Engineer: A tryptophan on a helix stands out at this site on RsmD, the 16S rRNA guanine methyltransferase from Nitrospirota. Our binder is a 69-residue minibinder.

The target sequence is: MRVIAGEAKGRRLKSPRGAETRPTSDKVKEALFSILGSRVVDARMLDLFAGTGAIGIEALSRGAARVDFVESDRAIADILEKNLAACGFQGRAEIHRTDAFRFLKQSRGPYDLIFADPPYHAWQLKKLLPAVERGAMISPGGLLIVEHFRRIALPNPIGTLQAVRSYEYGDTVLTLYHGERSK

The starting binder is: MTEEEELERLEEEFGKEMGAIEDEYLRLEDAGDKEAARKFLYESIERTAKKYPKLRHLLGEEYLSYIIQ

The two are predicted to dock like this:
């Protein structure tokens, strides 16, 4: 997968050989950042299921101030670290080598953008979404973006988070939630 | 083994079973037999809730709203 725009445009990101979780396609990544637009500039972002960093690194390339990456698989997190170094983004990134639920037990943030692309079935999403709402503080006007399979319906609201809009790209859906009023 | 470690073990086993159940539900639904798919899902949920009583709260109507459209 390749960085689409910004400071690291054109750089190819390393990925693990063989079986991997469902990665975000280039089409979905391009669509996401078109939707986010200038919200990325100077943003503090959480990439909660980081993988090799496709989303969080794209955000850094487009001007995000800082990204926290959460990845529990040691080998994948090592690749993520190499990808960050290859792009020169180590100073604006932090890798948390832990599972998402453990990460969310520690109150962190605030974040302007939270991205979640869990490799999860519906029962896990039912468990995850309240944990995100409780465990990751969202800045005023900030967004939670959930990438999910179109056959799974996400709730509205998730506690205090209100669904704003969903975007379909084949079998993939991006559902956006906002927390409190902007600024 | 602590109570937290035992619960983590139970959640891992439960998760593997629920993943397989959801995969089969979707396969049956894609095959066009929605009635069979729903019957399978409800029966599997009932069985799983009895097998894992500490986790049955994860399988209620809210859960169903995620997967049944």
């Amino acid at each position: 997968m390749r960085v689409i725009a910004g400071e690291a445009k054109g750089r190819r990101l390393k990925s693990p050989r063989g079986a991997e979780t469902r990665p975000t396609s280039d089409k979905v990544k391009e669509a996401l950042f078109s939707i986010l637009g200038s919200r990325v500039v100077d943003a503090r972002m959480l990439d909660l299921f980081a993988g090799t960093g496709a989303i969080g690194i794209e955000a850094l390339s487009r001007g995000a101030a800082r990204v926290d990456f959460v990845e529990s698989d040691r080998a994948i997190a090592d690749i993520l670290e190499k990808n960050l170094a290859a792009c020169g983004f180590q100073g604006r990134a932090e890798i948390h080598r832990t599972d998402a639920f453990r990460f969310l037990k520690q109150s962190r943030g605030p974040y302007d953008l939270i991205f979640a692309d869990p490799p999860y079935h519906a029962w896990q999403l039912k468990k995850l979404l309240p944990a995100v709402e409780r465990g990751a503080m969202i800045s005023p006007g900030g967004l939670l973006i959930v990438e999910h399979f179109r056959r799974i319906a996400l709730p509205n609201p998730i506690g205090t988070l209100q669904a704003v809009r969903s975007y379909e790209y084949g079998d993939t859906v991006l559902t956006l939630y906002h927390g409190e009023r902007s600024k | 083994m602590t109570e937290e470690e035992e619960l983590e073990r139970l959640e891992e086993e439960f998760g593997k079973e629920m993943g397989a159940i959801e995969d089969e539900y979707l396969r049956l639904e894609d095959a066009g037999d929605k009635e069979a798919a729903r019957k399978f899902l409800y029966e599997s949920i009932e069985r799983t809730a009895k097998k894992y009583p500490k986790l049955r709260h994860l399988l209620g109507e809210e859960y169903l709203s995620y997967i049944i459209q």

What holds them together?

Analyst: All the structures and binding effects we discuss are computed predictions, not measurements. That tryptophan, the target's Trp123, meets Phe14 and Met18 from the binder's first helix and Tyr63 from its third. The first helix also makes polar contacts with the target loops bearing His121 and Arg151.

Engineer: Taking the start as our working design, what happens on swapping the binder's tyrosine 66 to glutamate?

Analyst: That is predicted to be deleterious. Tyr66, on the third helix, lies against the target's Leu125, Lys126, Ile152, Leu154 and Pro155, and shares a backbone hydrogen bond with Ala153. The candidate has no reliable pose, but a charge probably suits this largely nonpolar patch poorly.

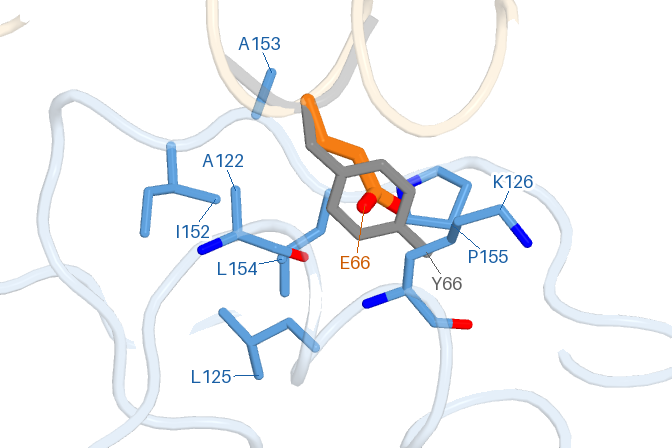
Tyrosine 66 to glutamate is overlaid on the earlier pose, with the old side chain gray, the new one orange, and target residues including Leu125, Ile152 and Pro155 blue. In every panel, a dashed line is a polar contact in that particular model; only those that persist from model to model count as bonds in the text.

Engineer: What about glutamate 29 to lysine, on the first helix?

Analyst: The prediction is strongly deleterious. Glu29 forms a salt bridge with the target's Arg151. No dependable placement emerges with lysine, which would plausibly turn that attraction into repulsion between positive charges.

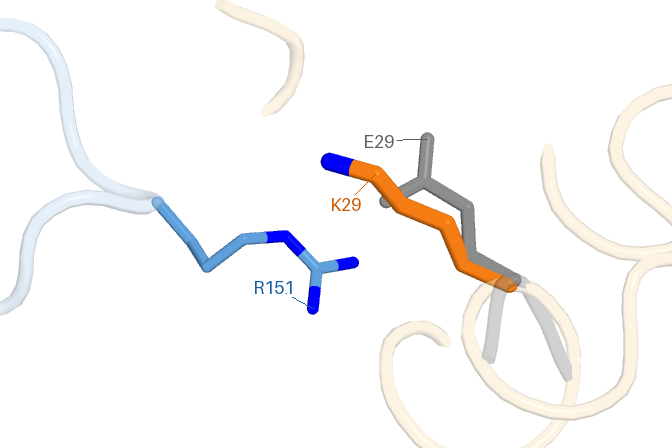
Glutamate 29 to lysine is laid onto the earlier pose beside the target's Arg151.

Engineer: And glutamate 29 to asparagine?

Analyst: It too is predicted to be strongly deleterious, with an uncertain pose. Asparagine is shorter and uncharged, so repulsion cannot explain both results. The likelier common cause is loss of the salt bridge to the target's Arg151. Glu29 stays.

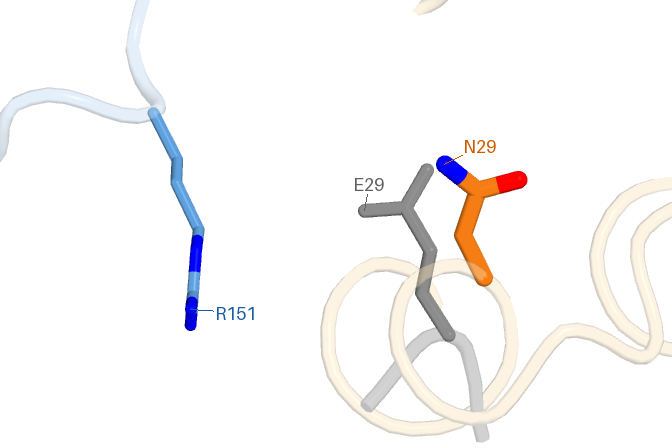
Glutamate 29 to asparagine is shown with the target's Arg151.

Engineer: On the same helix, how does glutamate 22 to threonine fare?

Analyst: A strongly deleterious effect is predicted. Glu22 rests against the target's His121 and Ala122 and hydrogen-bonds to the backbone of Ala122 and Trp123. A carboxylate is well suited to accepting bonds from backbone NH groups. This candidate cannot be placed with confidence, but threonine is probably too short to reach them.

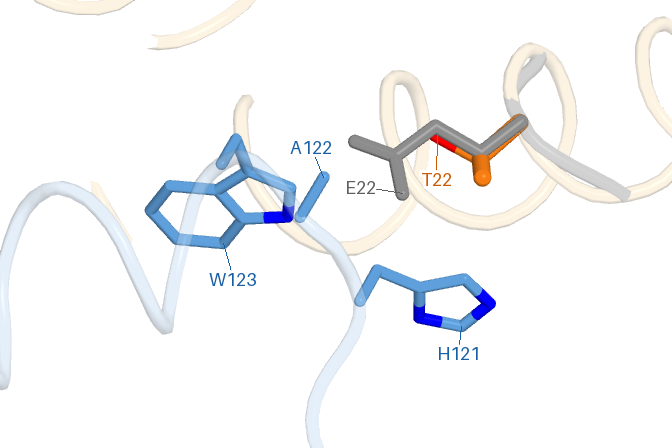
Glutamate 22 to threonine is overlaid on the earlier pose near the target's His121, Ala122 and Trp123.

Engineer: Suppose we swap glutamate 22 to tyrosine.

Analyst: Again the prediction is strongly deleterious, and the binding geometry is unresolved. Tyrosine has length and a hydroxyl, yet its rigid ring presumably cannot reproduce the carboxylate's bonds to the target backbone. The working design is still the start.

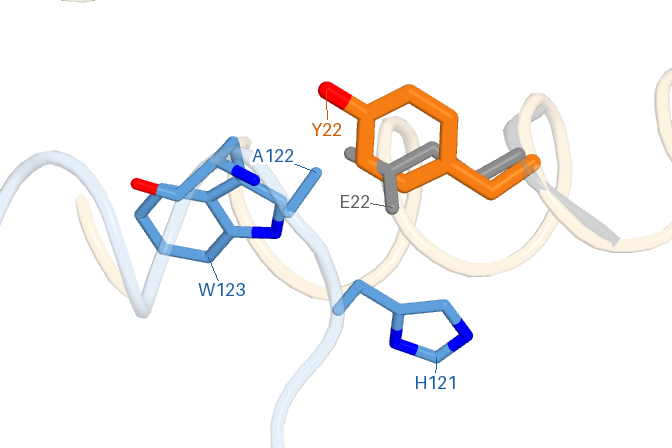
Glutamate 22 to tyrosine appears on the earlier pose with the target's His121, Ala122 and Trp123.

Engineer: What does methionine 18 to leucine do?

Analyst: It is predicted to be beneficial, and Leu18 enters the working design. Both side chains touch the target's Trp123 from the first helix. Leucine is less flexible, so it may cost less to settle against the ring. Elsewhere, the binder's Tyr66 gains contact with the target's Ala122, while its Glu8 loses a salt bridge to the target's Arg102. The contacts alone don't settle the cause.

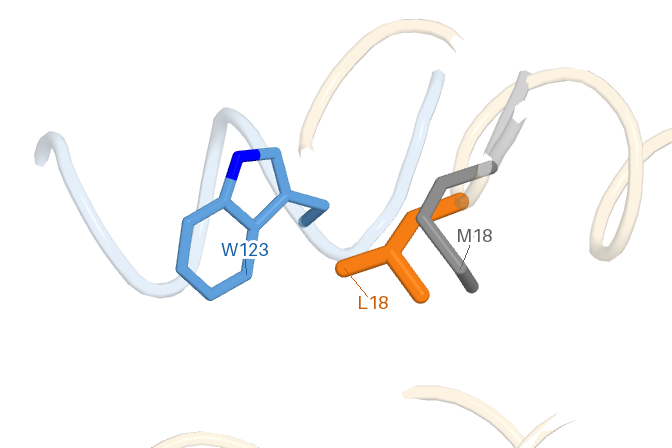
Methionine 18 to leucine is shown against the target's Trp123.

Engineer: With Leu18 in place, how about tyrosine 66 to methionine?

Analyst: This swap is predicted to be beneficial and is carried forward. Met66 keeps contact with the target's Ala122, Leu125, Lys126 and Pro155, along with the backbone bond to Ala153. It gives up Ile152 and Leu154 but now nestles against Ala153. The patch apparently needs no aromatic ring, and a flexible nonpolar chain may follow its shape better.

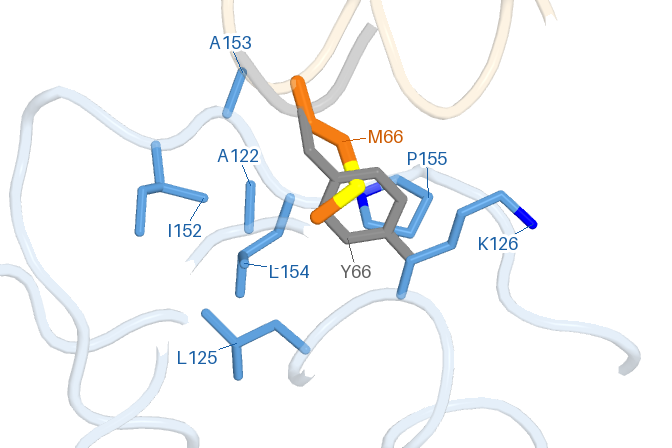
Tyrosine 66 to methionine is shown among target residues including Leu125, Ala153 and Pro155.

Engineer: What comes of glutamate 22 to phenylalanine?

Analyst: It is predicted to be strongly deleterious. No trustworthy pose results, but phenylalanine's side chain cannot replace the hydrogen bonds to the target's Ala122 and Trp123, and extra nonpolar surface seems no substitute.

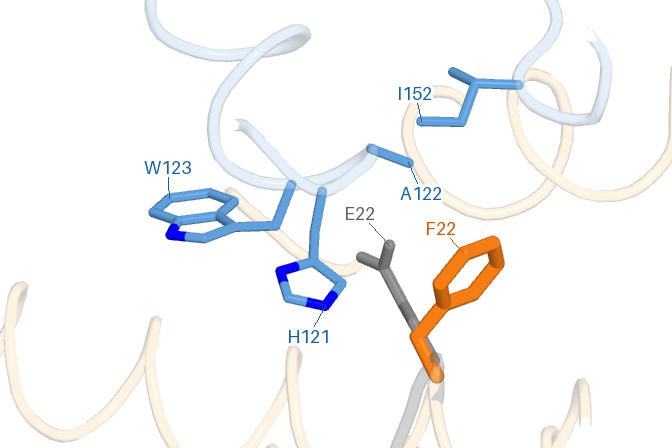
Glutamate 22 to phenylalanine is laid onto the earlier pose by the target's His121, Ala122, Trp123 and Ile152.

Engineer: And tyrosine 63 to alanine, on the third helix?

Analyst: That candidate's predicted outcome is strongly deleterious. Tyr63 covers the target's Ala122, Trp123 and Lys126. With alanine the binder's position is uncertain, and a lone methyl group would likely leave a gap in the middle of the interface.

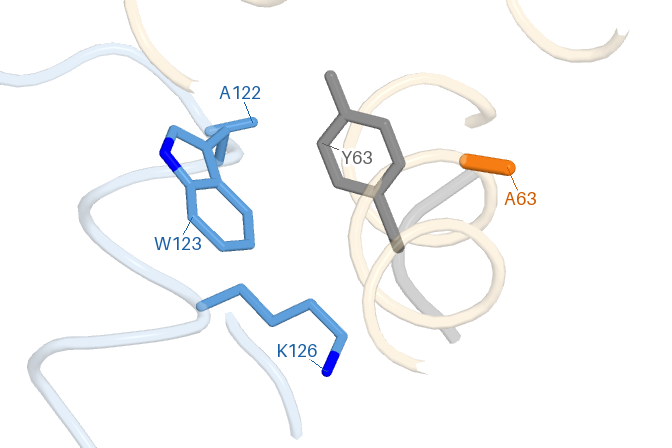
Tyrosine 63 to alanine is overlaid on the earlier pose with the target's Ala122, Trp123 and Lys126.

Engineer: How does methionine 66 to arginine compare with the working design?

Analyst: Strongly deleterious, the prediction says, with no settled pose. Arginine is long and flexible like methionine, but it would bring a positive charge to the nonpolar patch around the target's Leu125 and Pro155, close to the positive Lys126. That mismatch is a plausible cause.

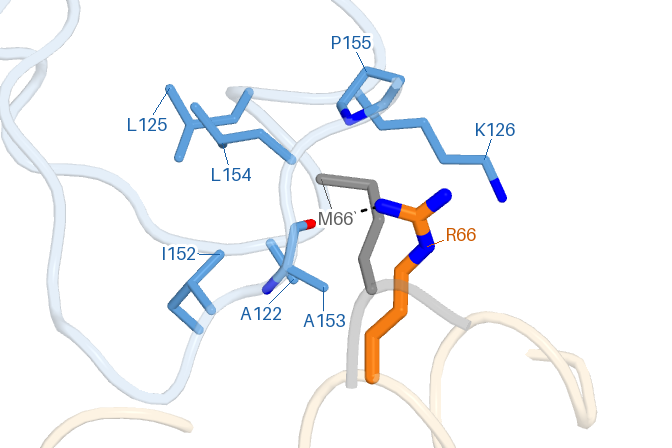
Methionine 66 to arginine appears on the earlier pose near the target's Leu125, Lys126 and Pro155.

Engineer: What about glutamate 22 to methionine?

Analyst: This is also predicted to be strongly deleterious, and the complex is poorly defined. Methionine roughly matches glutamate's reach without its carboxylate. That strengthens the inference that bonding to the target backbone matters here, beyond simply filling space.

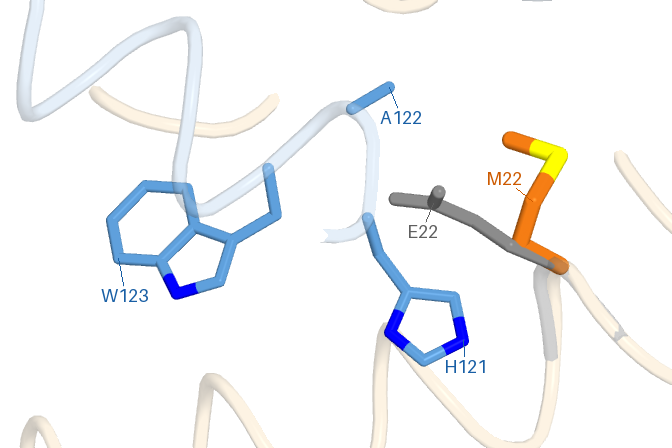
Glutamate 22 to methionine is laid onto the earlier pose beside the target's His121, Ala122 and Trp123.

Engineer: And swapping glutamate 62 to tryptophan?

Analyst: The effect is predicted to be strongly deleterious. Glu62, on the third helix, only grazes the target's Lys126 and Pro155, and the candidate has no reliable pose. Such light contacts don't explain so large a loss, though crowding or removal of a negative charge near Lys126 could contribute. The working design keeps just Leu18 and Met66 as its changes.

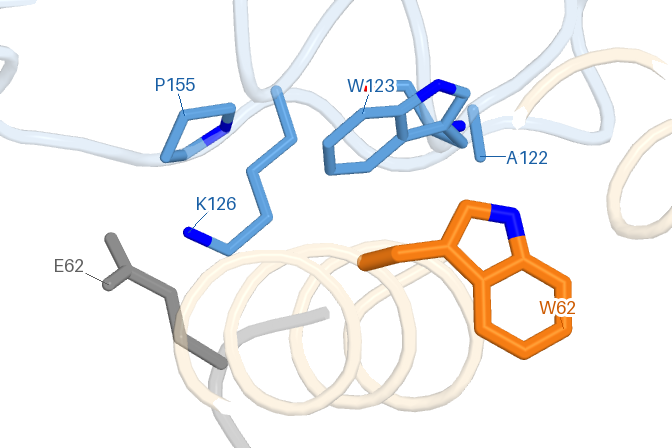
Glutamate 62 to tryptophan is overlaid on the earlier pose with the target's Ala122, Trp123, Lys126 and Pro155.

Engineer: Back on the first helix, what does glycine 19 to isoleucine do?

Analyst: It is predicted to be beneficial, so Ile19 joins the working design. Glycine offers a backbone hydrogen bond to the target's His121, whereas isoleucine lays a side chain against His121 and Gln124. Elsewhere, the binder's Asp23 gains a hydrogen bond to the target's Tyr120, and its Leu58 meets the target's Lys126. The binder's Glu11 and Leu26 lose their respective contacts with the target's Lys127 and Arg151. Added packing and a steadier helix may outweigh those losses.

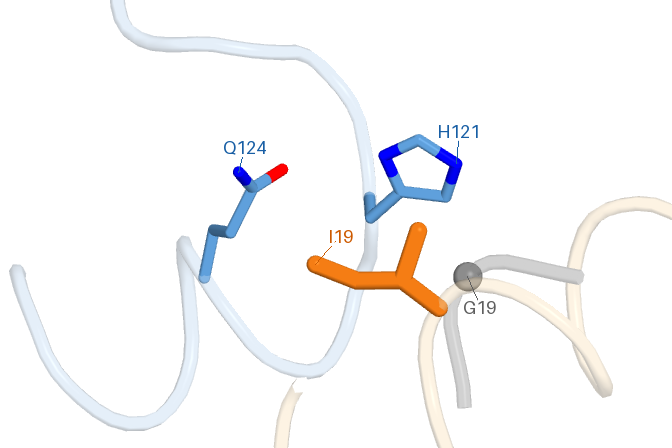
Glycine 19 to isoleucine is shown beside the target's His121 and Gln124.

Engineer: From there, how does methionine 66 to serine fare?

Analyst: A strongly deleterious result is predicted. Met66 now touches the target's Ile152 as well as Ala122, Leu125, Lys126, Ala153 and Pro155. The candidate's placement is uncertain, but small, polar serine would probably leave much of that surface uncovered.

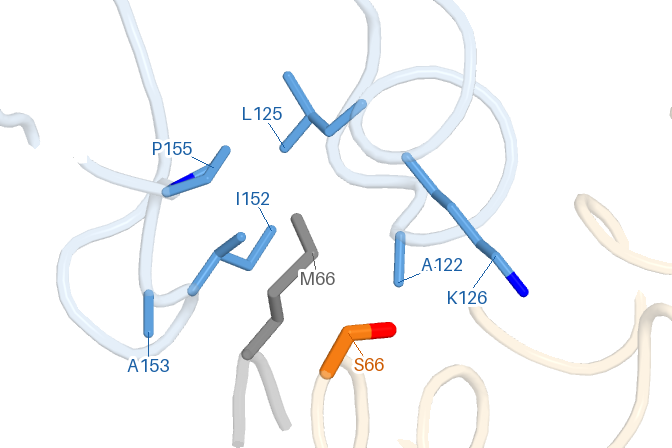
Methionine 66 to serine is shown with target residues including Leu125, Ile152 and Pro155.

Engineer: What about phenylalanine 14 to isoleucine?

Analyst: That is predicted to be neutral, and Phe14 stays. Either residue contacts the target's Trp123 from the first helix, suggesting that nonpolar bulk serves without an aromatic ring. The binder's Glu11 regains its salt bridge to the target's Lys127, while its Asp23 loses the bond to the target's Tyr120.

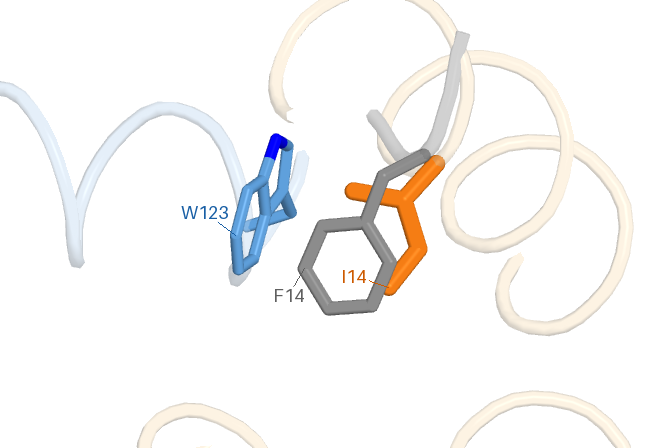
Phenylalanine 14 to isoleucine is shown against the target's Trp123.

Engineer: Which candidate ranks highest overall?

Analyst: The one combining Leu18, Ile19 and Met66, which is predicted to bind far better than the start and has a confidently modelled interface.

Its sequence is: MTEEEELERLEEEFGKELIAIEDEYLRLEDAGDKEAARKFLYESIERTAKKYPKLRHLLGEEYLSMIIQ

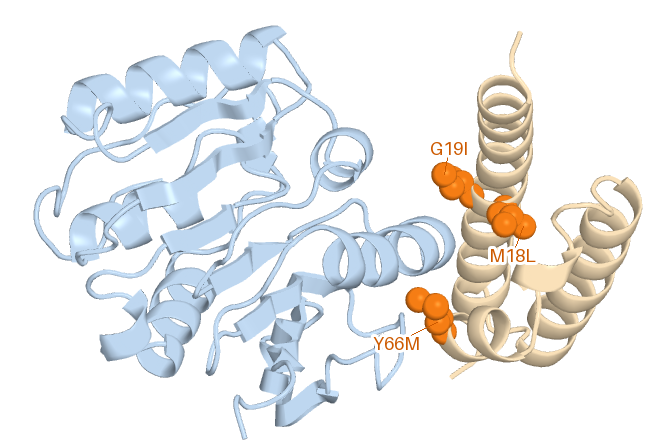
The whole final complex shows the target in pale blue and the binder in pale orange, with side chains that differ from the start as orange spheres.

Engineer: So what does this target want from a binder?

Analyst: The predictions favor nonpolar packing alongside specific acidic anchors. Around the target's Trp123, they favor the binder's Tyr63, leucine at 18, and either phenylalanine or isoleucine at 14. Isoleucine at 19 extends the packing to the target's His121 and Gln124, and methionine at 66 suits the target's Leu125 and Pro155 patch.

The binder's anchors are Glu22, bonded to the target backbone at Ala122 and Trp123, and Glu29, which joins Asp30 in pairing with the target's Arg151. Glu62 is also worth keeping, and pairs with the target's Lys126 in the final model. The predictions argue against giving up the carboxylates at 22 and 29, trimming 63 to alanine, placing tryptophan at 62, or putting a charged or small polar side chain at 66.